The target is an ASCH domain-containing protein from a marine sediment metagenome.

Target sequence: MTIPNALEQIRFTTRVLGHAAAYRLEKHQVTQTVRSERNSITESILNERVSAGDRLEIVLDSVLVGHAELVSMYAVTWEALGIDDALRGGFDSLDDLESALKRAGYHLKPLNQYELFRIQFTWLEAPAIVI

Starting minibinder sequence: SPFDLPFDPSFELNVEDAKIYLKMRKIALRIARYYLERGIKISLEEFLSKIKKELEKLGVTDKKLLALVYHKAKLIYKAFEEAMKYEKSR

Predicted complex (target, then binder):
Amino acid sequence: MTIPNALEQIRFTTRVLGHAAAYRLEKHQVTQTVRSERNSITESILNERVSAGDRLEIVLDSVLVGHAELVSMYAVTWEALGIDDALRGGFDSLDDLESALKRAGYHLKPLNQYELFRIQFTWLEAPAIVI
Amino acid sequence: SPFDLPFDPSFELNVEDAKIYLKMRKIALRIARYYLERGIKISLEEFLSKIKKELEKLGVTDKKLLALVYHKAKLIYKAFEEAMKYEKSR
């Protein structure tokens, strides 16, 4: 019997995001993540297991936060990242985004400088609790 | 020089072009590793000429993609050149 539900996931952790960005993720205010080519969601999109319009699970600290639709993925250089990337990612500044990338293990090396991906998504439902 | 195309760090690659770019990076790393492992010197121009031949096999003509590939290949060359100097000084 096949598949009822093996949706691809974008997995987040509070350790990488920090508390403010994690809170904004829970409120469905985050619409972009920056990932390396080696991240599982990046590989799934490059191998066409996920395409624009497909449904994704968004997970924080192993807990489902909601469902989103993949909008797009673009390869970018680290140098191309700017304040809009930070804001779409739930961060207050580019420095916070770059610190989060470093906590995730991404390093500014010549061999990795141009292998980042903007992955943009939209939420399919409102956040579960608004207090 | 065909290897000195203007590089625009703000340029984005869609999924299709990103696949080509990643393939060319892998090829460039393999070529550089071949010379490093054997201790054979290769000039930057010769290295980029080998990269150009591989791009031609893939039919790549878009100048933005070519510029990004050559930019990355130059970075790979510099990293391997430094590795060769370190091995010689050890």

All structures and binding outcomes here come from computed models of the complex, and none was measured.

## Mutant 1: F11D

What happens when the binder's loop residue F11 becomes aspartate?

Predicted binding is about unchanged, and the starting design remains the running best. F11 only grazes the target's A75, and aspartate is similarly peripheral to A75 and V76. Trading an aromatic ring for a small acid with so little effect suggests that this side chain contributes little.

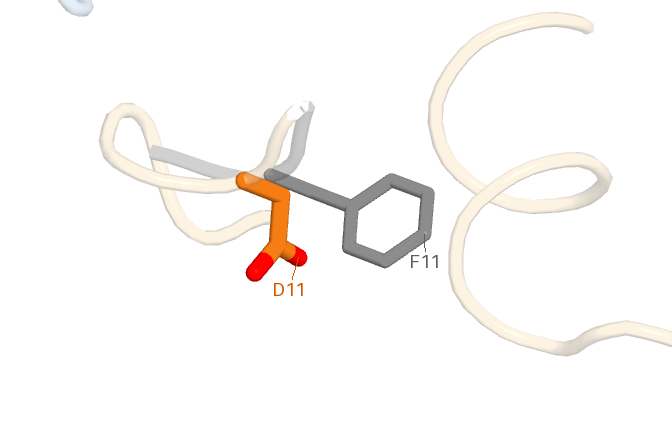
F11D, with the old side chain gray and the new one orange; target residues, otherwise blue, are too distant to appear. In every panel, a dashed line is a polar contact in that particular model; only those that persist from model to model count as bonds in the text.

## Mutant 2: L22Y+K72Y

How does the binder fare with tyrosines at position 22 in helix 1 and position 72 in helix 3?

The pair brings a large predicted loss and is dropped. L22 originally rests against the target's E115, while K72 forms a salt bridge with E115 and a hydrogen bond to the target's L111 backbone. The mutant cannot be placed reliably on the target. Lost charge pairing or crowding by the rings could be responsible, but neither mutation can be singled out.

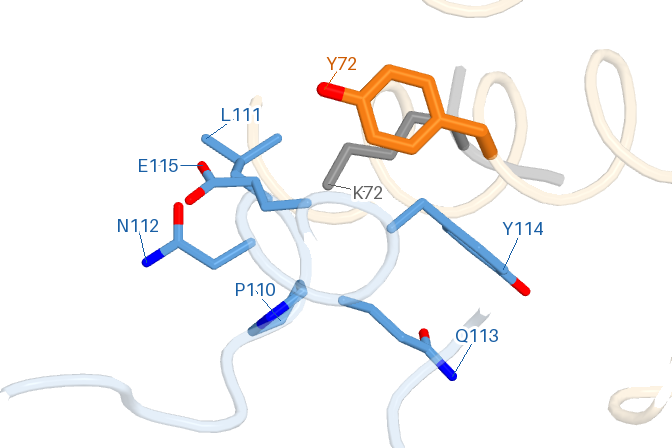
K72Y beside the target's P110 through E115.

## Mutant 3: E12R+K72R

What does arginine do in place of both the binder's loop residue E12 and its K72?

This is expected to hurt badly, so the running best stands. E12 lies against the target's Y74 and V76 and forms a salt bridge with its R118. Arginine would put like charges together there, whereas K72R preserves the charge. Repulsion is a plausible cause, though two mutations and no dependable model of the complex leave it unproven.

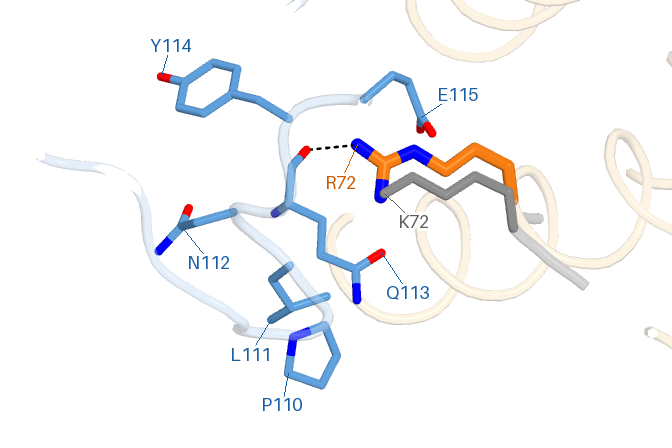
K72R with the target's P110 through E115.

## Mutant 4: E12D

Does shortening the binder's E12 to aspartate matter?

Yes, it gives a predicted loss, and glutamate stays. Aspartate keeps the salt bridge to the target's R118 and the packing on Y74 but no longer reaches V76. Elsewhere, the binder's I76 loses contact with the target's L111. Charge alone seems insufficient, and glutamate's extra methylene may supply useful reach.

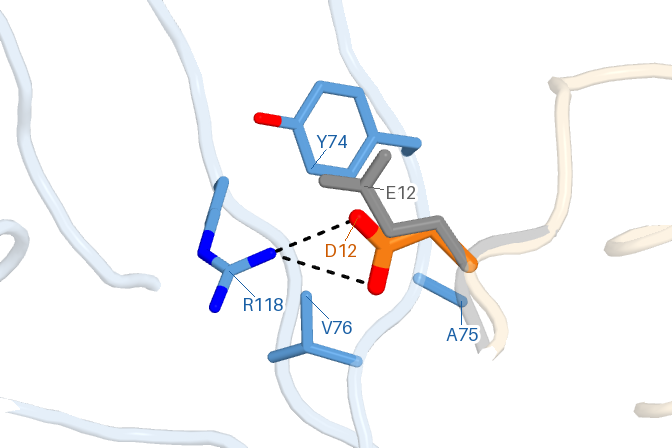
E12D near the target's Y74, A75, V76 and R118.

## Mutant 5: L13Y

What follows from replacing the binder's loop residue L13 with tyrosine?

A large predicted loss follows, and leucine is retained. L13 makes a backbone-to-backbone hydrogen bond with A75, in a target strand, and packs against the same residue. With tyrosine, no convincing bound arrangement emerges. A long, rigid ring may fit poorly where the two backbones come so close.

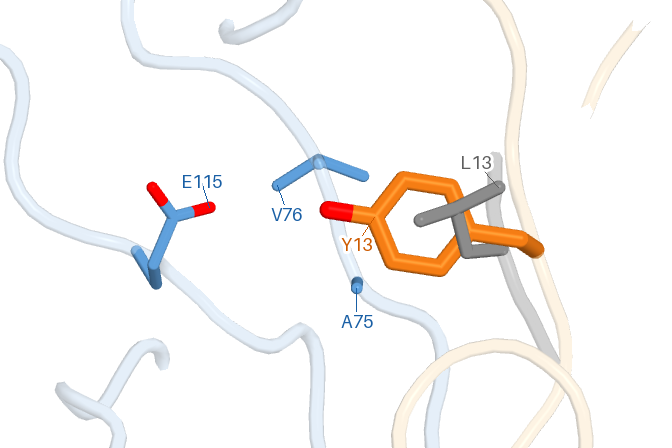
L13Y alongside the target's A75, V76 and E115.

## Mutant 6: S10Y

What follows from replacing the binder's loop residue S10 with tyrosine?

The result is a predicted gain, and this mutant becomes the running best. Serine scarcely reaches A80, in a target helix, whereas tyrosine packs against it, probably burying more surface. The binder's L22 also gains contact with the target's L46, while its R25 stops packing against the target's E115.

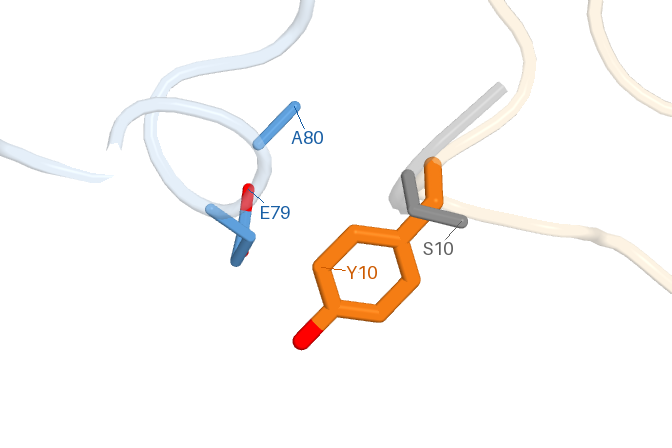
S10Y next to the target's E79 and A80.

## Mutant 7: Y10F+L13M

How do phenylalanine at 10 and methionine at 13 compare in the binder's loop?

Together they are expected to hurt and are not kept. F10 still meets the target's A80. M13 keeps the backbone bond and packing with the target's A75 and even adds its Y114. The contacts do not explain the loss, which could stem from either the missing hydroxyl or methionine's greater flexibility.

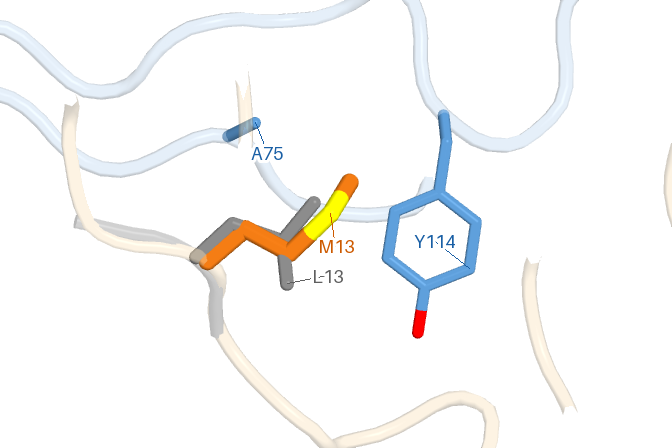
L13M with the target's A75 and Y114.

## Mutant 8: L13A+V15A

What if the binder's L13 and its helix 1 residue V15 both become alanine?

The predicted loss is large, leaving the running best unchanged. The backbone bond to the target's A75 survives, but the packing there disappears. Where V15 sits against the target's L46 and M73, alanine only brushes them. Reduced hydrophobic burial is the likely cost, though each mutation's share is unknown.

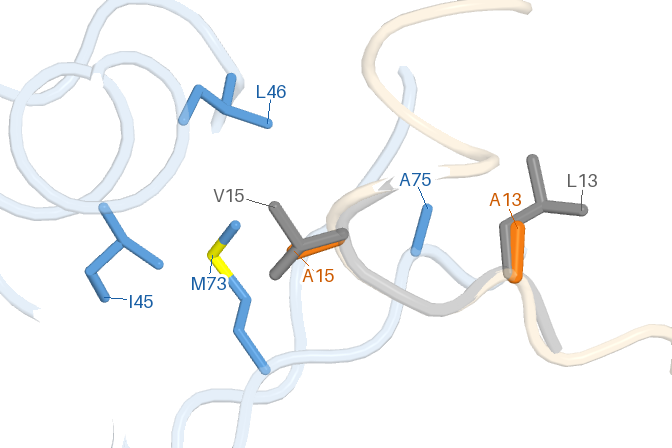
L13A+V15A among the target's I45, L46, M73 and A75.

## Mutant 9: L13W

How does tryptophan do at binder position 13?

It is expected to hurt greatly and is set aside. W13 retains both the backbone bond and the packing with the target's A75, so local contacts give no clear explanation. In helix 1, the binder's A18 picks up the target's F117, and its L22 moves from the target's L46 to E37. The bulky ring may alter how the binder sits.

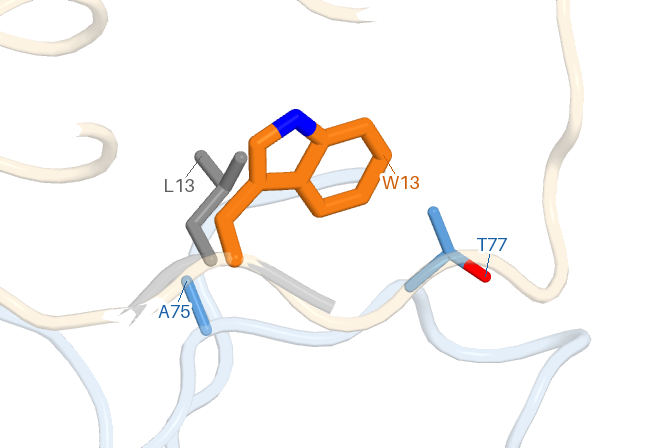
L13W beside the target's A75 and T77.

## Mutant 10: Y21Q

What is the effect of glutamine in place of Y21 in the binder's helix 1?

The effect is a large predicted loss, so tyrosine stays. Y21 both hydrogen-bonds to the target's E115 and packs against it, while glutamine keeps only the bond. Among other shifts, the binder's L22 leaves the target's L46 for E37. The ring's broad surface appears to offer something a polar group alone cannot.

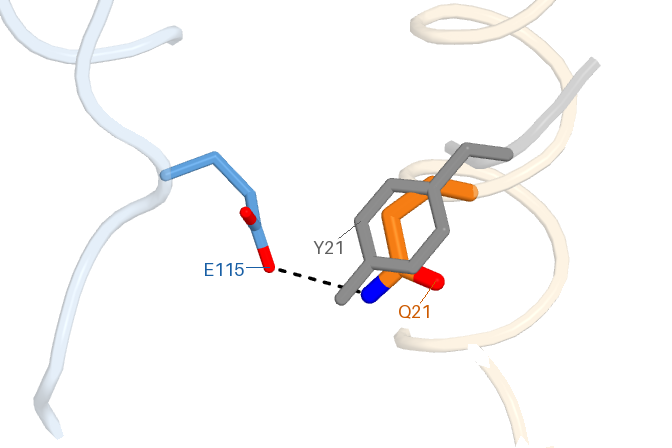
Y21Q and the target's E115.

## Mutant 11: F7Y+K72I

What comes of tyrosine at binder loop position 7 together with isoleucine at 72 in helix 3?

The combination is expected to help, and both mutations join S10Y in the running best. F7 has no consistent partner, while Y7 lightly touches the target's T77 and Q113. Position 72 trades a hydrogen bond to the target's N112 backbone for hydrophobic packing on its L111. The binder's D8 also gains a backbone hydrogen bond to the target's Y114, and its L22 meets the target's E37. A closer fit along this target loop may explain the gain, which cannot be assigned to either mutation alone.

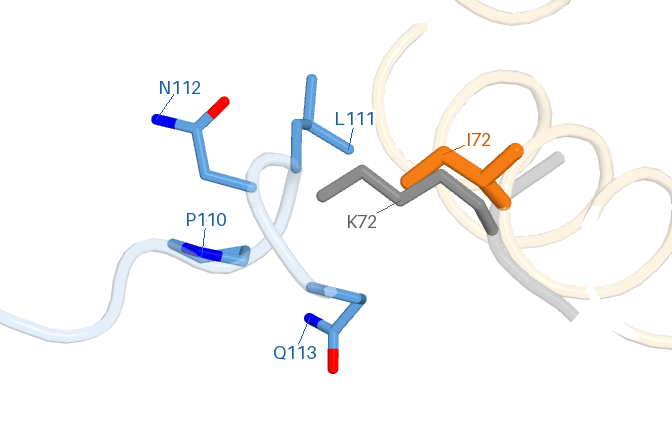
K72I near the target's P110, L111, N112 and Q113.

## Mutant 12: E12I

How does the binder respond to isoleucine in place of E12?

It shows a predicted loss, and the mutation is dropped. Isoleucine still packs against the target's Y74 and V76 but cannot form the salt bridge with R118. Read alongside E12D, this suggests that the position benefits from both negative charge and reach.

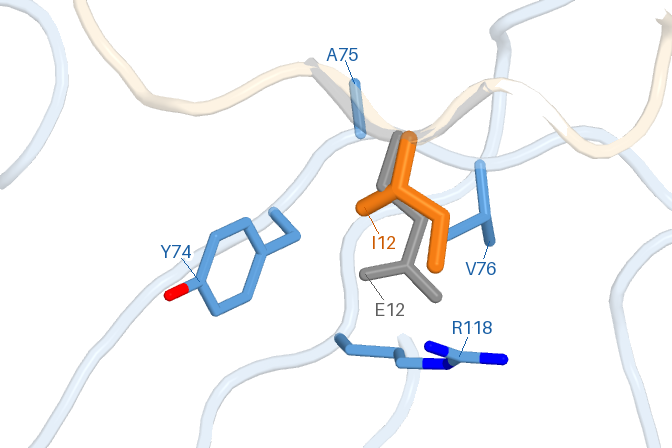
E12I with the target's Y74, A75, V76 and R118.

## Mutant 13: L68M+I72W

What happens with methionine at 68 and tryptophan at 72 in the binder's helix 3?

These mutations are expected to hurt, and the running best holds. M68 rests on the target's Y114, as leucine does. W72 gives up the target's L111 for packing and a hydrogen bond with its Q113. That exchange may be unfavorable, although methionine could also contribute.

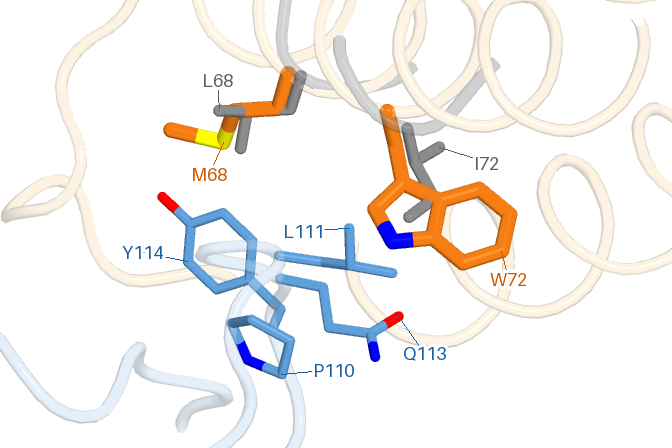
L68M+I72W beside the target's P110, L111, Q113 and Y114.

## Mutant 14: L68F+I72Y

What about phenylalanine and tyrosine at those same binder positions?

This pair gives a predicted loss and is not carried forward. F68 stays on the target's Y114, but Y72 leaves the target's L111 and merely skims P110 and Q113. The binder's D8 and F11 lose their backbone hydrogen bonds to Y114, though its P9 and V15 gain packing. Larger rings on helix 3 may disturb how the binder's loop meets Y114.

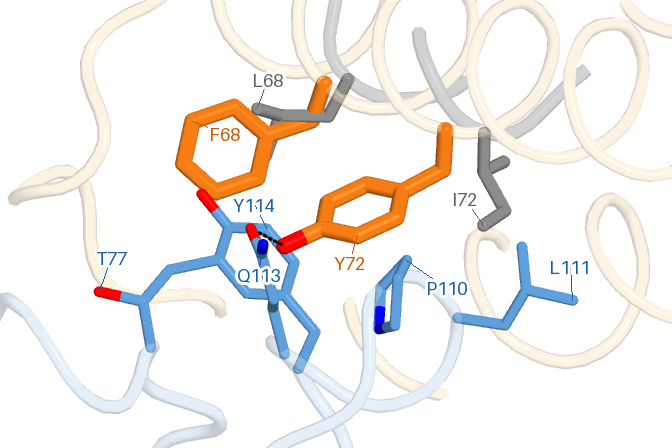
L68F+I72Y among the target's T77, P110, L111, Q113 and Y114.

## Mutant 15: L13F+K19V

How does the binder fare with phenylalanine at loop position 13 and valine at 19 in helix 1?

A large predicted loss rules the pair out. In the running best, L13 packs against the target's A75 and Y114, and K19 forms a salt bridge with the target's E48. The mutant's placement is too uncertain to read contacts from. Valine cannot keep the salt bridge, and earlier results suggest that a ring at 13 fits poorly, so either could matter.

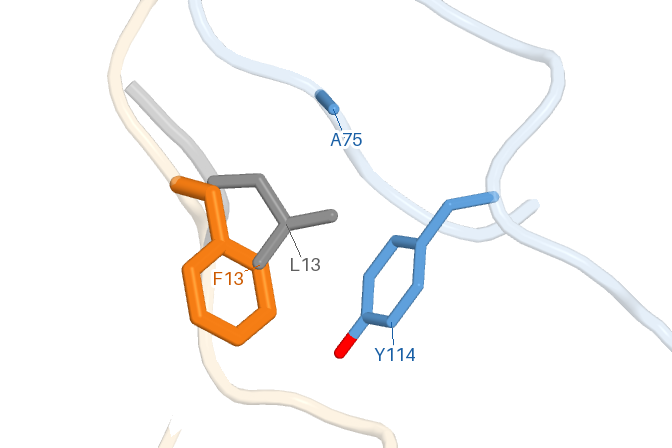
L13F next to the target's A75 and Y114.

## Mutant 16: E12R+Y21V

What results from combining arginine at binder position 12 with valine at 21?

The combination is expected to hurt severely and is discarded. It reverses the charge facing the target's R118 and removes the ring that now lies against the target's Y114. No reliable complex is obtained. Both mutations are plausible causes, given the predicted losses from single mutations at each position.

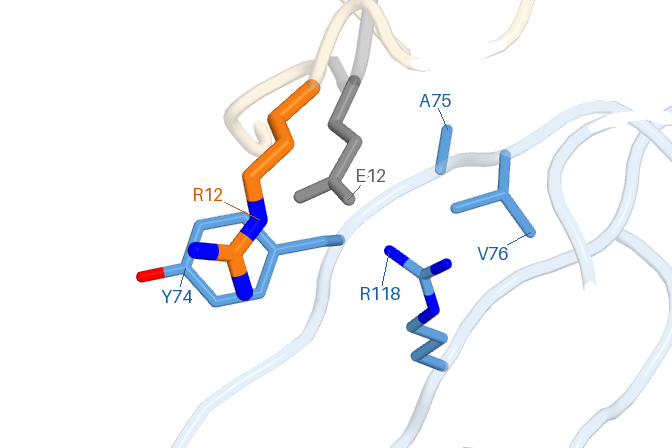
E12R near the target's Y74, A75, V76 and R118.

## Mutant 17: E16S

Does serine in place of E16 in the binder's helix 1 matter?

Predicted binding stays roughly level, so the running best keeps glutamate. Neither side chain makes lasting contact with the target, which probably explains the tolerance. The binder's V15 gains packing on the target's L46 without evident benefit.

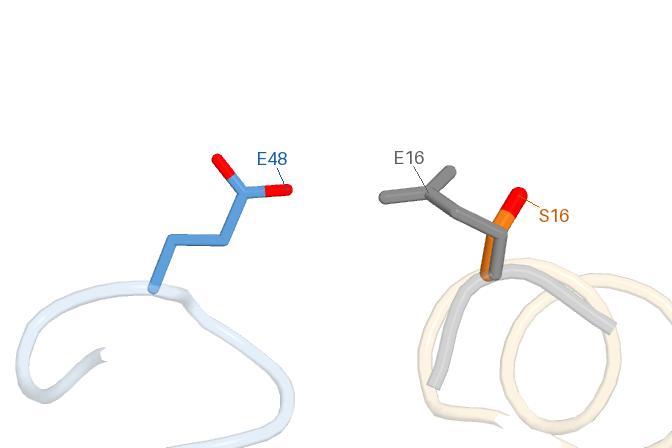
E16S and the target's E48.

## Mutant 18: L68I

What happens when the binder's L68 in helix 3 becomes its isomer, isoleucine?

There is a predicted gain, and the mutation enters the running best. Both side chains pack against the target's Y114, but now the binder's Y7 does too. Meanwhile, the binder's E12 and L22 lose packing on the target's V76 and E37, respectively. Branching nearer the backbone may let helix and loop fit better around Y114, though the contacts do not settle this.

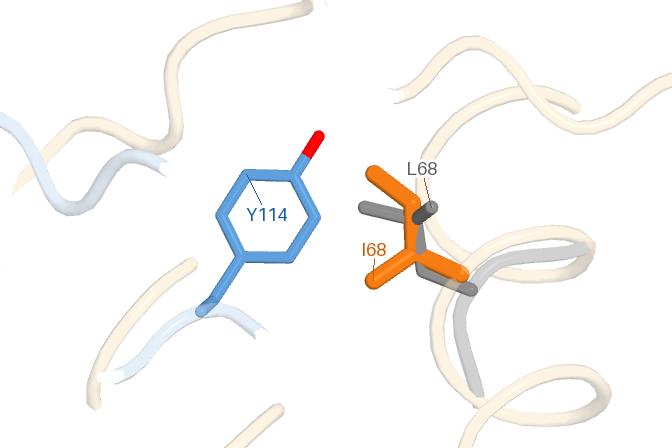
L68I beside the target's Y114.

## The resulting design

The overall best is F7Y+S10Y+L68I+K72I, a large predicted gain over the start.

Final sequence: SPFDLPYDPYFELNVEDAKIYLKMRKIALRIARYYLERGIKISLEEFLSKIKKELEKLGVTDKKLLAIVYHIAKLIYKAFEEAMKYEKSR

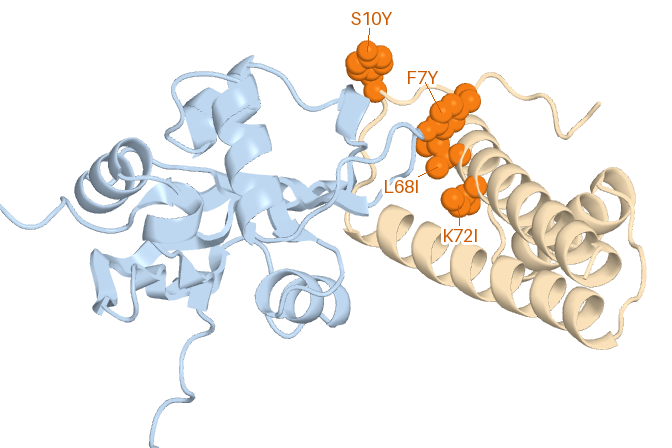
The whole final complex, with the target pale blue, the binder pale orange and the side chains that differ from the start as orange spheres.

The predictions favor a binder loop that lies along the target's strand at Y74 and A75, using its backbone to hydrogen-bond with the target's A75, T77 and Y114. In that loop, they favor leucine at 13 to pack on A75 and Y114, glutamate at 12 to pair with the target's R118, and tyrosine at 10 to cover the target's E79 and A80.

The target's Y114 is a hub for packing, met also by the binder's Y7, Y21 and I68. The tyrosine at 21 and the isoleucine at 68 each have support from a single mutation, while Y7 and I72 are supported only as a pair, with I72 finally resting on the target's Q113. Helix 1 adds hydrophobic V15 and L22 against the target's M73 and L46, and positive K19 and R25 opposite its E48 and E37, though none of these is tested alone.

The predictions argue against aromatic rings at binder position 13, a shorter, neutral or positive side chain at 12, and removing the ring at 21. Less directly, they disfavor shrinking 13 and 15 together or placing large aromatics at 72. Positions 11 and 16, whose side chains make little contact, appear to leave room for variation.